# Reshaping a nanobody against a Rhodobacterales exonuclease

The target was a 3'-5' exonuclease from Rhodobacterales, possibly just one domain of it.

Target sequence: MFPDRESELVALSQWAQLLRSDGIEPDEIAVLVRSEELVEEFSDFDKFVLLPMHEAKGAEFRAVAVAALDHDKLPDEGRIYAARDEPQLDEVMATERHLLYVAATRARDHLWLSGVEPISEFLADILEAAARS

Starting nanobody: QVQLQESGGGLVQPGGSLRLSCAASGDISRFQNMGWYRQSPGKQRELVATIFNGGSTYHVYSVKGRFTISRENAKNAWYLQMNSLKPEDTGVYYCHALDYSPKNSWGQGTQVTVSS

Computed backbone of the complex, before any changes:
Amino acid sequence: MFPDRESELVALSQWAQLLRSDGIEPDEIAVLVRSEELVEEFSDFDKFVLLPMHEAKGAEFRAVAVAALDHDKLPDEGRIYAARDEPQLDEVMATERHLLYVAATRARDHLWLSGVEPISEFLADILEAAARS
Amino acid sequence: QVQLQESGGGLVQPGGSLRLSCAASGDISRFQNMGWYRQSPGKQRELVATIFNGGSTYHVYSVKGRFTISRENAKNAWYLQMNSLKPEDTGVYYCHALDYSPKNSWGQGTQVTVSS
Repeated sequence: MFPDRESELVALSQWAQLLRSDGIEPDEIAVLVRSEELVEEFSDFDKFVLLPMHEAKGAEFRAVAVAALDHDKLPDEGRIYAARDEPQLDEVMATERHLLYVAATRARDHLWLSGVEPISEFLADILEAAARS
Repeated sequence: QVQLQESGGGLVQPGGSLRLSCAASGDISRFQNMGWYRQSPGKQRELVATIFNGGSTYHVYSVKGRFTISRENAKNAWYLQMNSLKPEDTGVYYCHALDYSPKNSWGQGTQVTVSS
């Protein structure tokens, strides 16, 4: 976990370079972030499979980075604010947890987890999903 | 394969303290995170705290301010200082590490019992 986005991006780039030196091709590496706004922040990784988490459903990759696990990025605040009552909020939270589980389980060979402090409280869910493998 | 061994569990009164230790058989710089899970009877194993290779720590809400994770890279070890223990902290505590492969490494578990 990192003090700022620039530090996260540098470290992720170094990790990706090691994978490339091991013969893993760009289309076998996914970088998953929660939102389209974050996809733009990670645009240096557009030579890899750079996607919002909901677009990775049904796919798998040799290597997956689940990045930007930040407090204010996960769960998605726009979806939280759109919930009108407790049942809708519960559904949003359950869906957000499921997206994290799916993201953490897309990797066949290599998994990277990162974010900028303060870290999302949903980090426990993704770490627990990774620990079950 | 890296082997992990816990120590420091035991029986303690509410409000008491324990320090758990995890010794790894290999270089812990290979792990992307290393930490502690616990399992209460009839429940799933849950995260308690973890420390990332860069030194950043994460504690679940139920233990924030009471538990502190730390590590000693030179000793290939990490620790959980548990203060202000409550009966709900009772369970088997496992040290855990995740590498970049990703492979999980687990200890055998140490019992922590908080009871009057």

The nanobody began with its CDR3 along a target strand, Y100 and S101 pairing backbone to backbone with the target's L111 and H110. Q32 in CDR1 hydrogen-bonded to the same strand. In CDR2, F52, S56 and Y58 covered the target's M1 and the helix carrying L123 and L127, while framework residues Y37, L47 and W106 lay farther along that helix. Numbering is sequential along each chain, not by an antibody scheme.

All structures and all effects on binding were computed, not measured. Each step applied replacements to the best design so far, the incumbent.

## Step 1: S56→L + S101→Y

Predicted affinity held about level with S56→L + S101→Y. In CDR2, leucine gave up serine's hydrogen bonds to the target's M1 and E117 and instead leaned on M1, E117 and I119. In CDR3, tyrosine kept the backbone bond to the target's H110 and also rested against it. The binder's Y58 lost its bond to the target's E121. New packing may have offset lost hydrogen bonds, and the incumbent stayed.

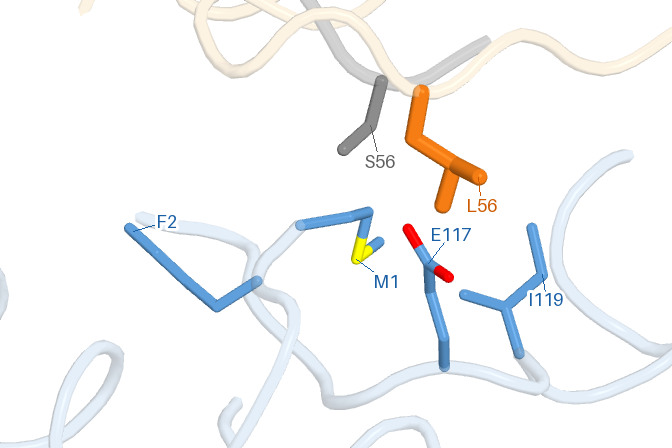
S56→L beside the target's M1, F2, E117 and I119, with the old side chain gray, the new one orange and target residues blue. In every panel, a dashed line is a polar contact in that particular model; the text goes by what most predictions agree on, which may be fewer bonds.

## Step 2: S101→D

S101→D left computed binding essentially unchanged. Aspartate made the same backbone bond to the target's H110 as serine, a bond needing no particular side chain. The binder's Q32 settled against the target's W112 and L113, to no evident benefit. The starting design was kept.

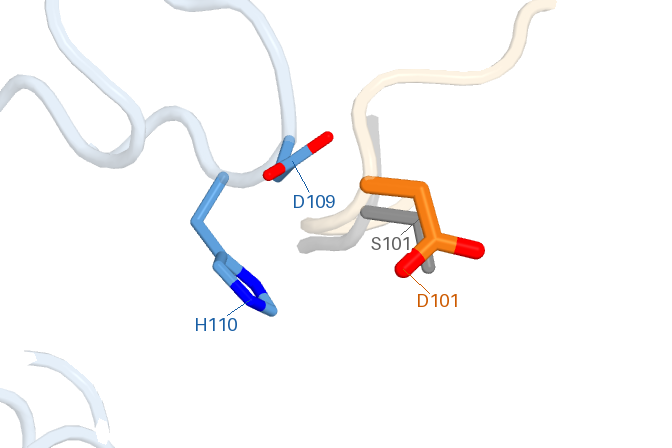
S101→D near the target's D109 and H110.

## Step 3: T50→M + Y100→M

With T50→M + Y100→M, predicted affinity fell sharply, and the pair was dropped. The variant could not be placed reliably, so its contacts are unknown. T50 in CDR2 had only grazed the target's L127, while Y100 had bonded to L111 and lain against W112. Methionine might crowd the first site or poorly replace a flat ring at the second.

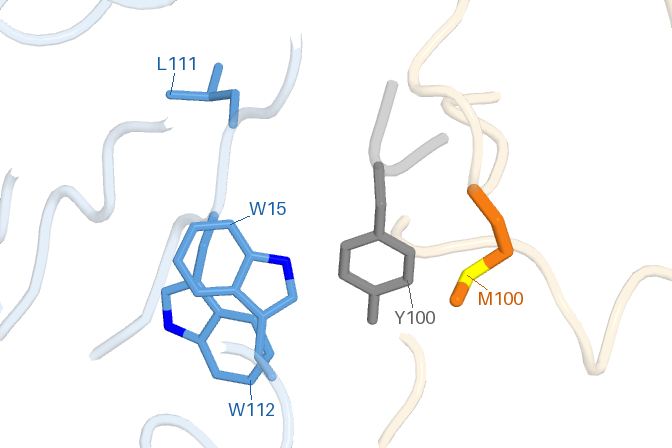
Y100→M laid onto the earlier pose, with the target's W15, L111 and W112.

## Step 4: Q32→I + Y58→F

Q32→I + Y58→F scored below the incumbent and was discarded. No dependable binding geometry emerged. Isoleucine cannot reproduce glutamine's side-chain bonds to the backbone of the target's L111 and L113, and phenylalanine lacks the hydroxyl for bonding to E121. That last bond had vanished in step 1 without net harm, which casts some suspicion on position 32.

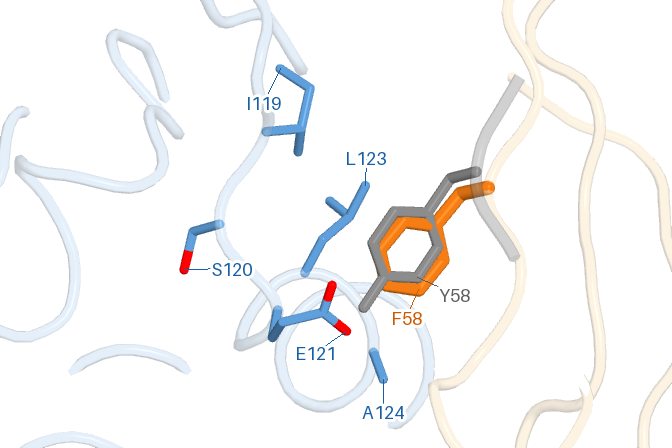
Y58→F among the target's I119, E121, L123 and A124.

## Step 5: H96→W + L98→R

H96→W + L98→R was predicted to weaken binding greatly and was not kept. In CDR3, H96 had rested on the target's A131, and L98 had brushed L113 and A130. The variant's placement was uncertain, but a larger ring and a long charged side chain may both be awkward beside this nonpolar surface.

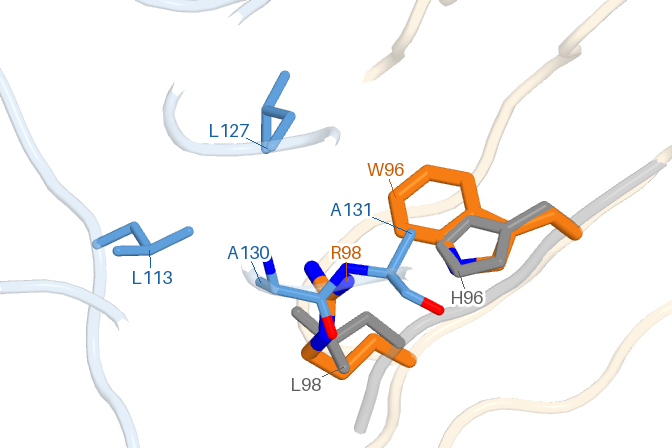
H96→W + L98→R laid onto the earlier pose, with the target's L113, L127, A130 and A131.

## Step 6: T50→S + P102→I

Computed binding went up with T50→S + P102→I, which became the incumbent. Serine, like threonine, hardly reached the target's L127. Isoleucine kept proline's contacts with the target's H110 and L111 and extended to A107 and D109. Elsewhere, the binder's N33 closed on L127, and S101 lost its backbone bond to H110. Broader coverage at position 102 is a plausible cause, though the pair was not separated.

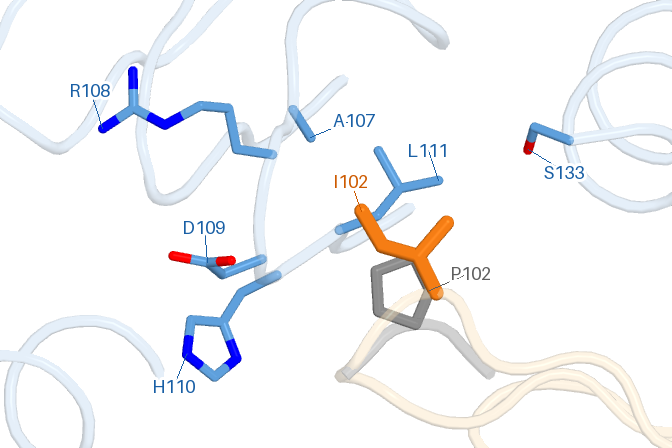
P102→I against the target's A107, D109, H110 and L111.

## Step 7: S50→K + L98→Q

Predicted affinity decreased steeply for S50→K + L98→Q, and the incumbent stood. The variant had no trustworthy pose. S50 had just skimmed the target's L127, and L98 its A130. As in steps 3 and 5, a long side chain at 50 or a polar one at 98 accompanied a loss, suggesting that even lightly touching positions can be constrained.

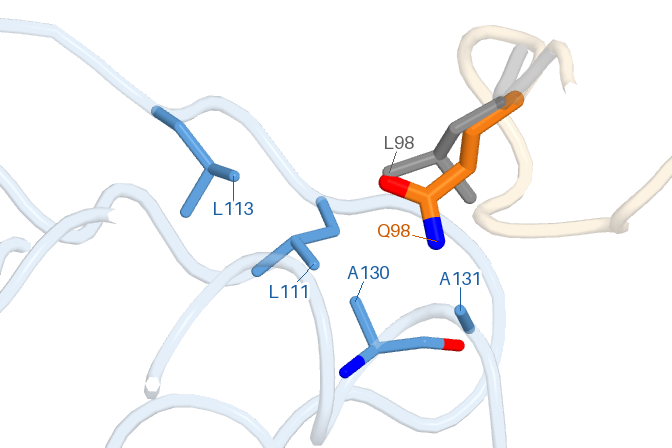
L98→Q laid onto the earlier pose, with the target's L111, L113, A130 and A131.

## Step 8: F52→W + S101→D

F52→W + S101→D was predicted to strengthen binding, and both were carried forward. Tryptophan kept phenylalanine's contacts with the target's M1, L123 and L127 and also reached L113, as suits a larger ring on a hydrophobic patch. D101 hydrogen-bonded to the target's H110, which S101 had by now only brushed. The binder's N53 gained a backbone bond to M1, while S56, Y58 and N104 lost bonds to M1, E121 and A131, respectively.

Aspartate alone had been neutral in step 2, which points toward tryptophan. Its neighbor at 102 had since changed, however, so either replacement could have contributed.

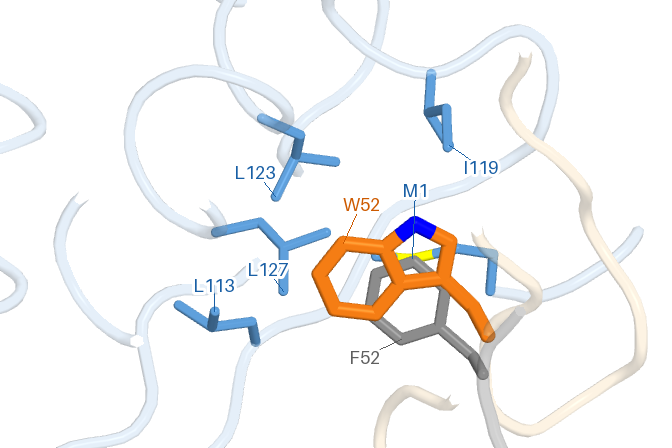
F52→W among the target's M1, L113, I119, L123 and L127.

## Step 9: N33→V + G54→N

Predicted affinity rose with N33→V + G54→N, giving a new incumbent. Valine in CDR1 touched the target's L127 less than asparagine had. In CDR2, N54 hydrogen-bonded to the backbone of the target's M1, which glycine had scarcely met. The binder's S56 regained its bond to M1 as N53 lost its own, and Y37 and L47 slipped off the target's A131 and E128. Better anchoring of the target's N-terminus may explain the gain, but valine's share is unknown.

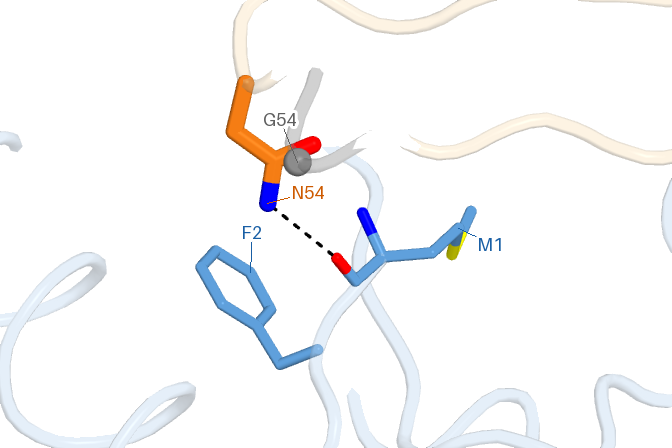
G54→N beside the target's M1 and F2.

## Step 10: S50→T

S50→T, restoring the original residue, scored above the incumbent and replaced it. Both side chains made only glancing contact with the target's L123 and L127, so local contacts do not explain the result. A salt bridge did appear between the binder's framework R45 and the target's E128, perhaps through a small shift in seating. In hindsight, P102→I looked the likelier source of the gain in step 6.

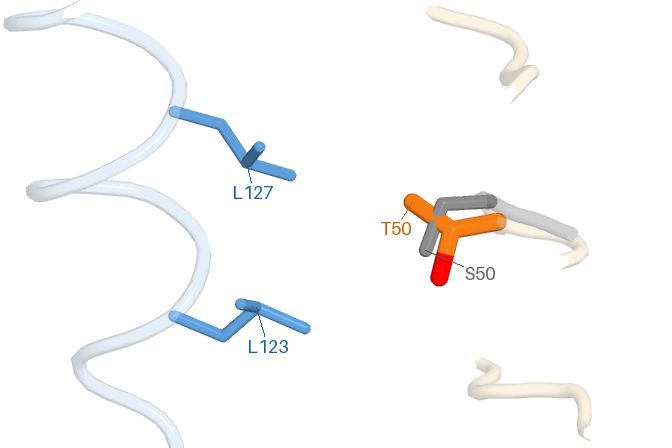
S50→T near the target's L123 and L127.

## Step 11: Y58→K + N104→T

Computed binding went far down with Y58→K + N104→T, so neither was retained. Y58 had covered the target's I119 and L123, and N104 in CDR3 had bonded to the backbone of A130 while resting on A131. The new complex was too uncertain to read. Lysine may be a poor cover for a hydrophobic patch, and threonine may be too short for asparagine's bond.

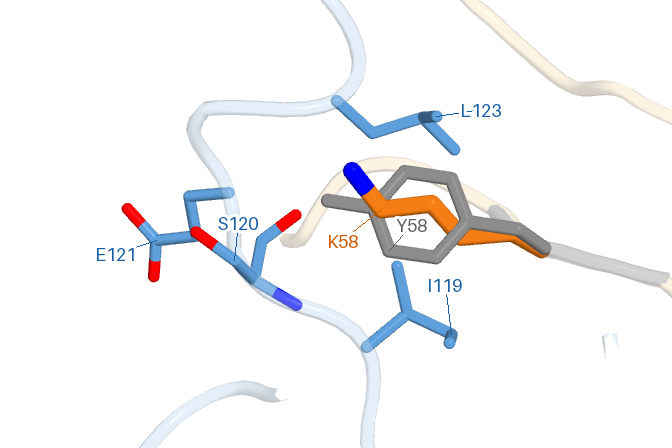
Y58→K laid onto the earlier pose, with the target's I119, S120, E121 and L123.

## Step 12: D99→S + Y100→I

D99→S + Y100→I brought a large fall in predicted affinity and was set aside. D99 had been marginally in touch with the target's L111, and serine made no consistent contact. Isoleucine lost tyrosine's backbone pairing with L111 and its contact with W112, bonding through its backbone to H110 instead. The binder's R45 also lost its salt bridge. Together with step 3, this suggests that the strand favors an aromatic ring at 100, though that position was never changed alone.

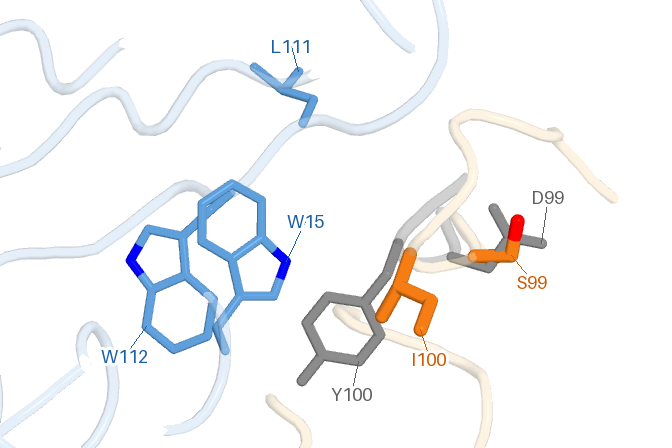
D99→S + Y100→I near the target's W15, L111 and W112.

## Step 13: T50→V + S56→V

T50→V + S56→V scored far below the incumbent, which remained. V50 pressed on the target's L127, while V56 touched M1 and E117 but lacked serine's bond to the M1 backbone. The binder's L47 lost the target's L127, W52 lost L113, and R45 lost its salt bridge to E128. Exchanging hydroxyls for methyl groups apparently added local packing at the expense of the wider fit.

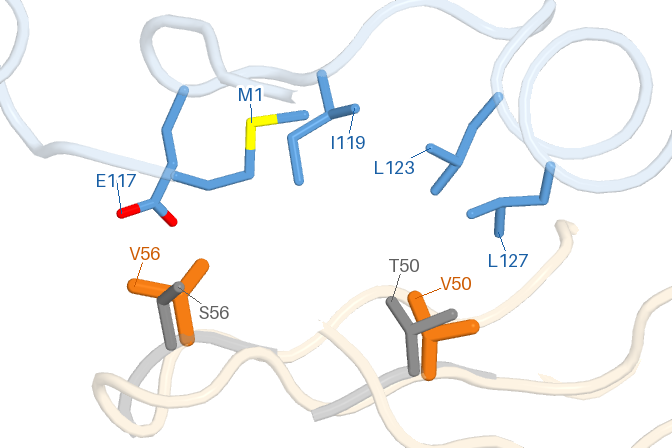
T50→V + S56→V with the target's M1, E117, I119, L123 and L127.

## Step 14: S56→I + I102→N

Predicted affinity decreased with S56→I + I102→N, and the pair was rejected. I56 spread over the target's M1, F2 and E117 but made no hydrogen bond to M1. N102 bonded to the backbone of the target's A107 and stayed against L111, yet no longer covered D109 and H110. The binder's Q32 also left the target's W112. Either replacement could account for the loss.

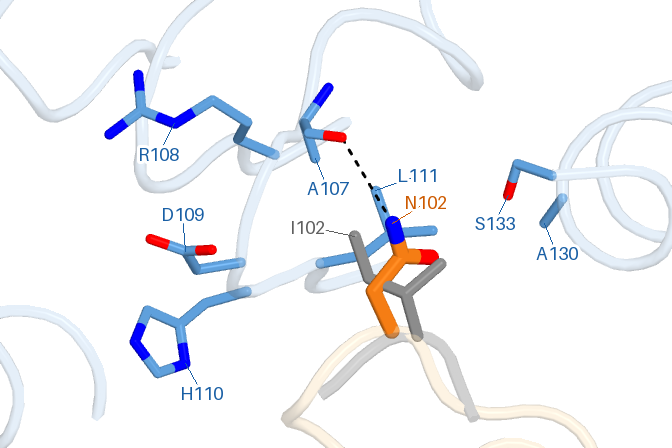
I102→N beside the target's A107, D109, H110 and L111.

## Step 15: S56→D

S56→D was predicted to weaken binding and was not adopted. Aspartate still touched the target's M1 but lost the hydrogen bond and brought a negative charge close to the target's E117. The binder's Y58 also drew away from the target's I119. Charge repulsion probably contributed, since uncharged leucine had been tolerated here in step 1, albeit paired and in an earlier design.

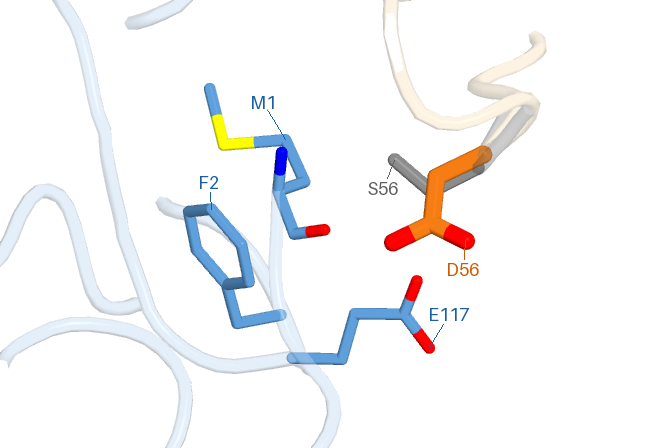
S56→D near the target's M1, F2 and E117.

## The resulting design

The best design was the incumbent from step 10, carrying N33→V + F52→W + G54→N + S101→D + P102→I. Its predicted affinity was far above that of the start, and its interface was modelled with confidence.

Final nanobody: QVQLQESGGGLVQPGGSLRLSCAASGDISRFQVMGWYRQSPGKQRELVATIWNNGSTYHVYSVKGRFTISRENAKNAWYLQMNSLKPEDTGVYYCHALDYDIKNSWGQGTQVTVSS

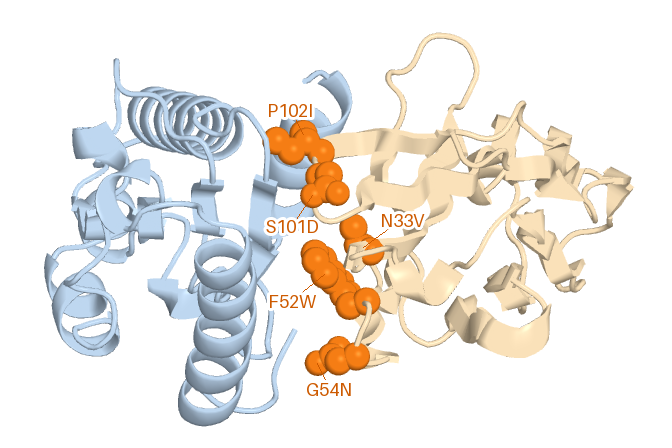
The final complex, with the target pale blue, the binder pale orange and side chains that differ from the start as orange spheres.

## What this target wants

Along the target's H110 to L113 strand, the predictions favor a binder with glutamine at 32 to bond to the backbone, an aromatic ring at 100 against W112, and a branched hydrophobic residue at 102. Aspartate at 101 can bond to H110.

Over the target's hydrophobic patch of L113, I119, L123 and L127, they favor tryptophan at 52, tyrosine at 58 and leucine at 47, with a modest threonine at 50. Around the edges, they favor neutral polar N54 and S56 at the target's M1, N104 at its A130, and R45 opposite its E128.

The clearest thing to avoid is a negative charge at 56. Judging from paired replacements, the predictions also disfavor long side chains at 50, branching next to the backbone at 56, extra bulk at 96, polar or charged residues at 98, and losing the rings at 58 or 100.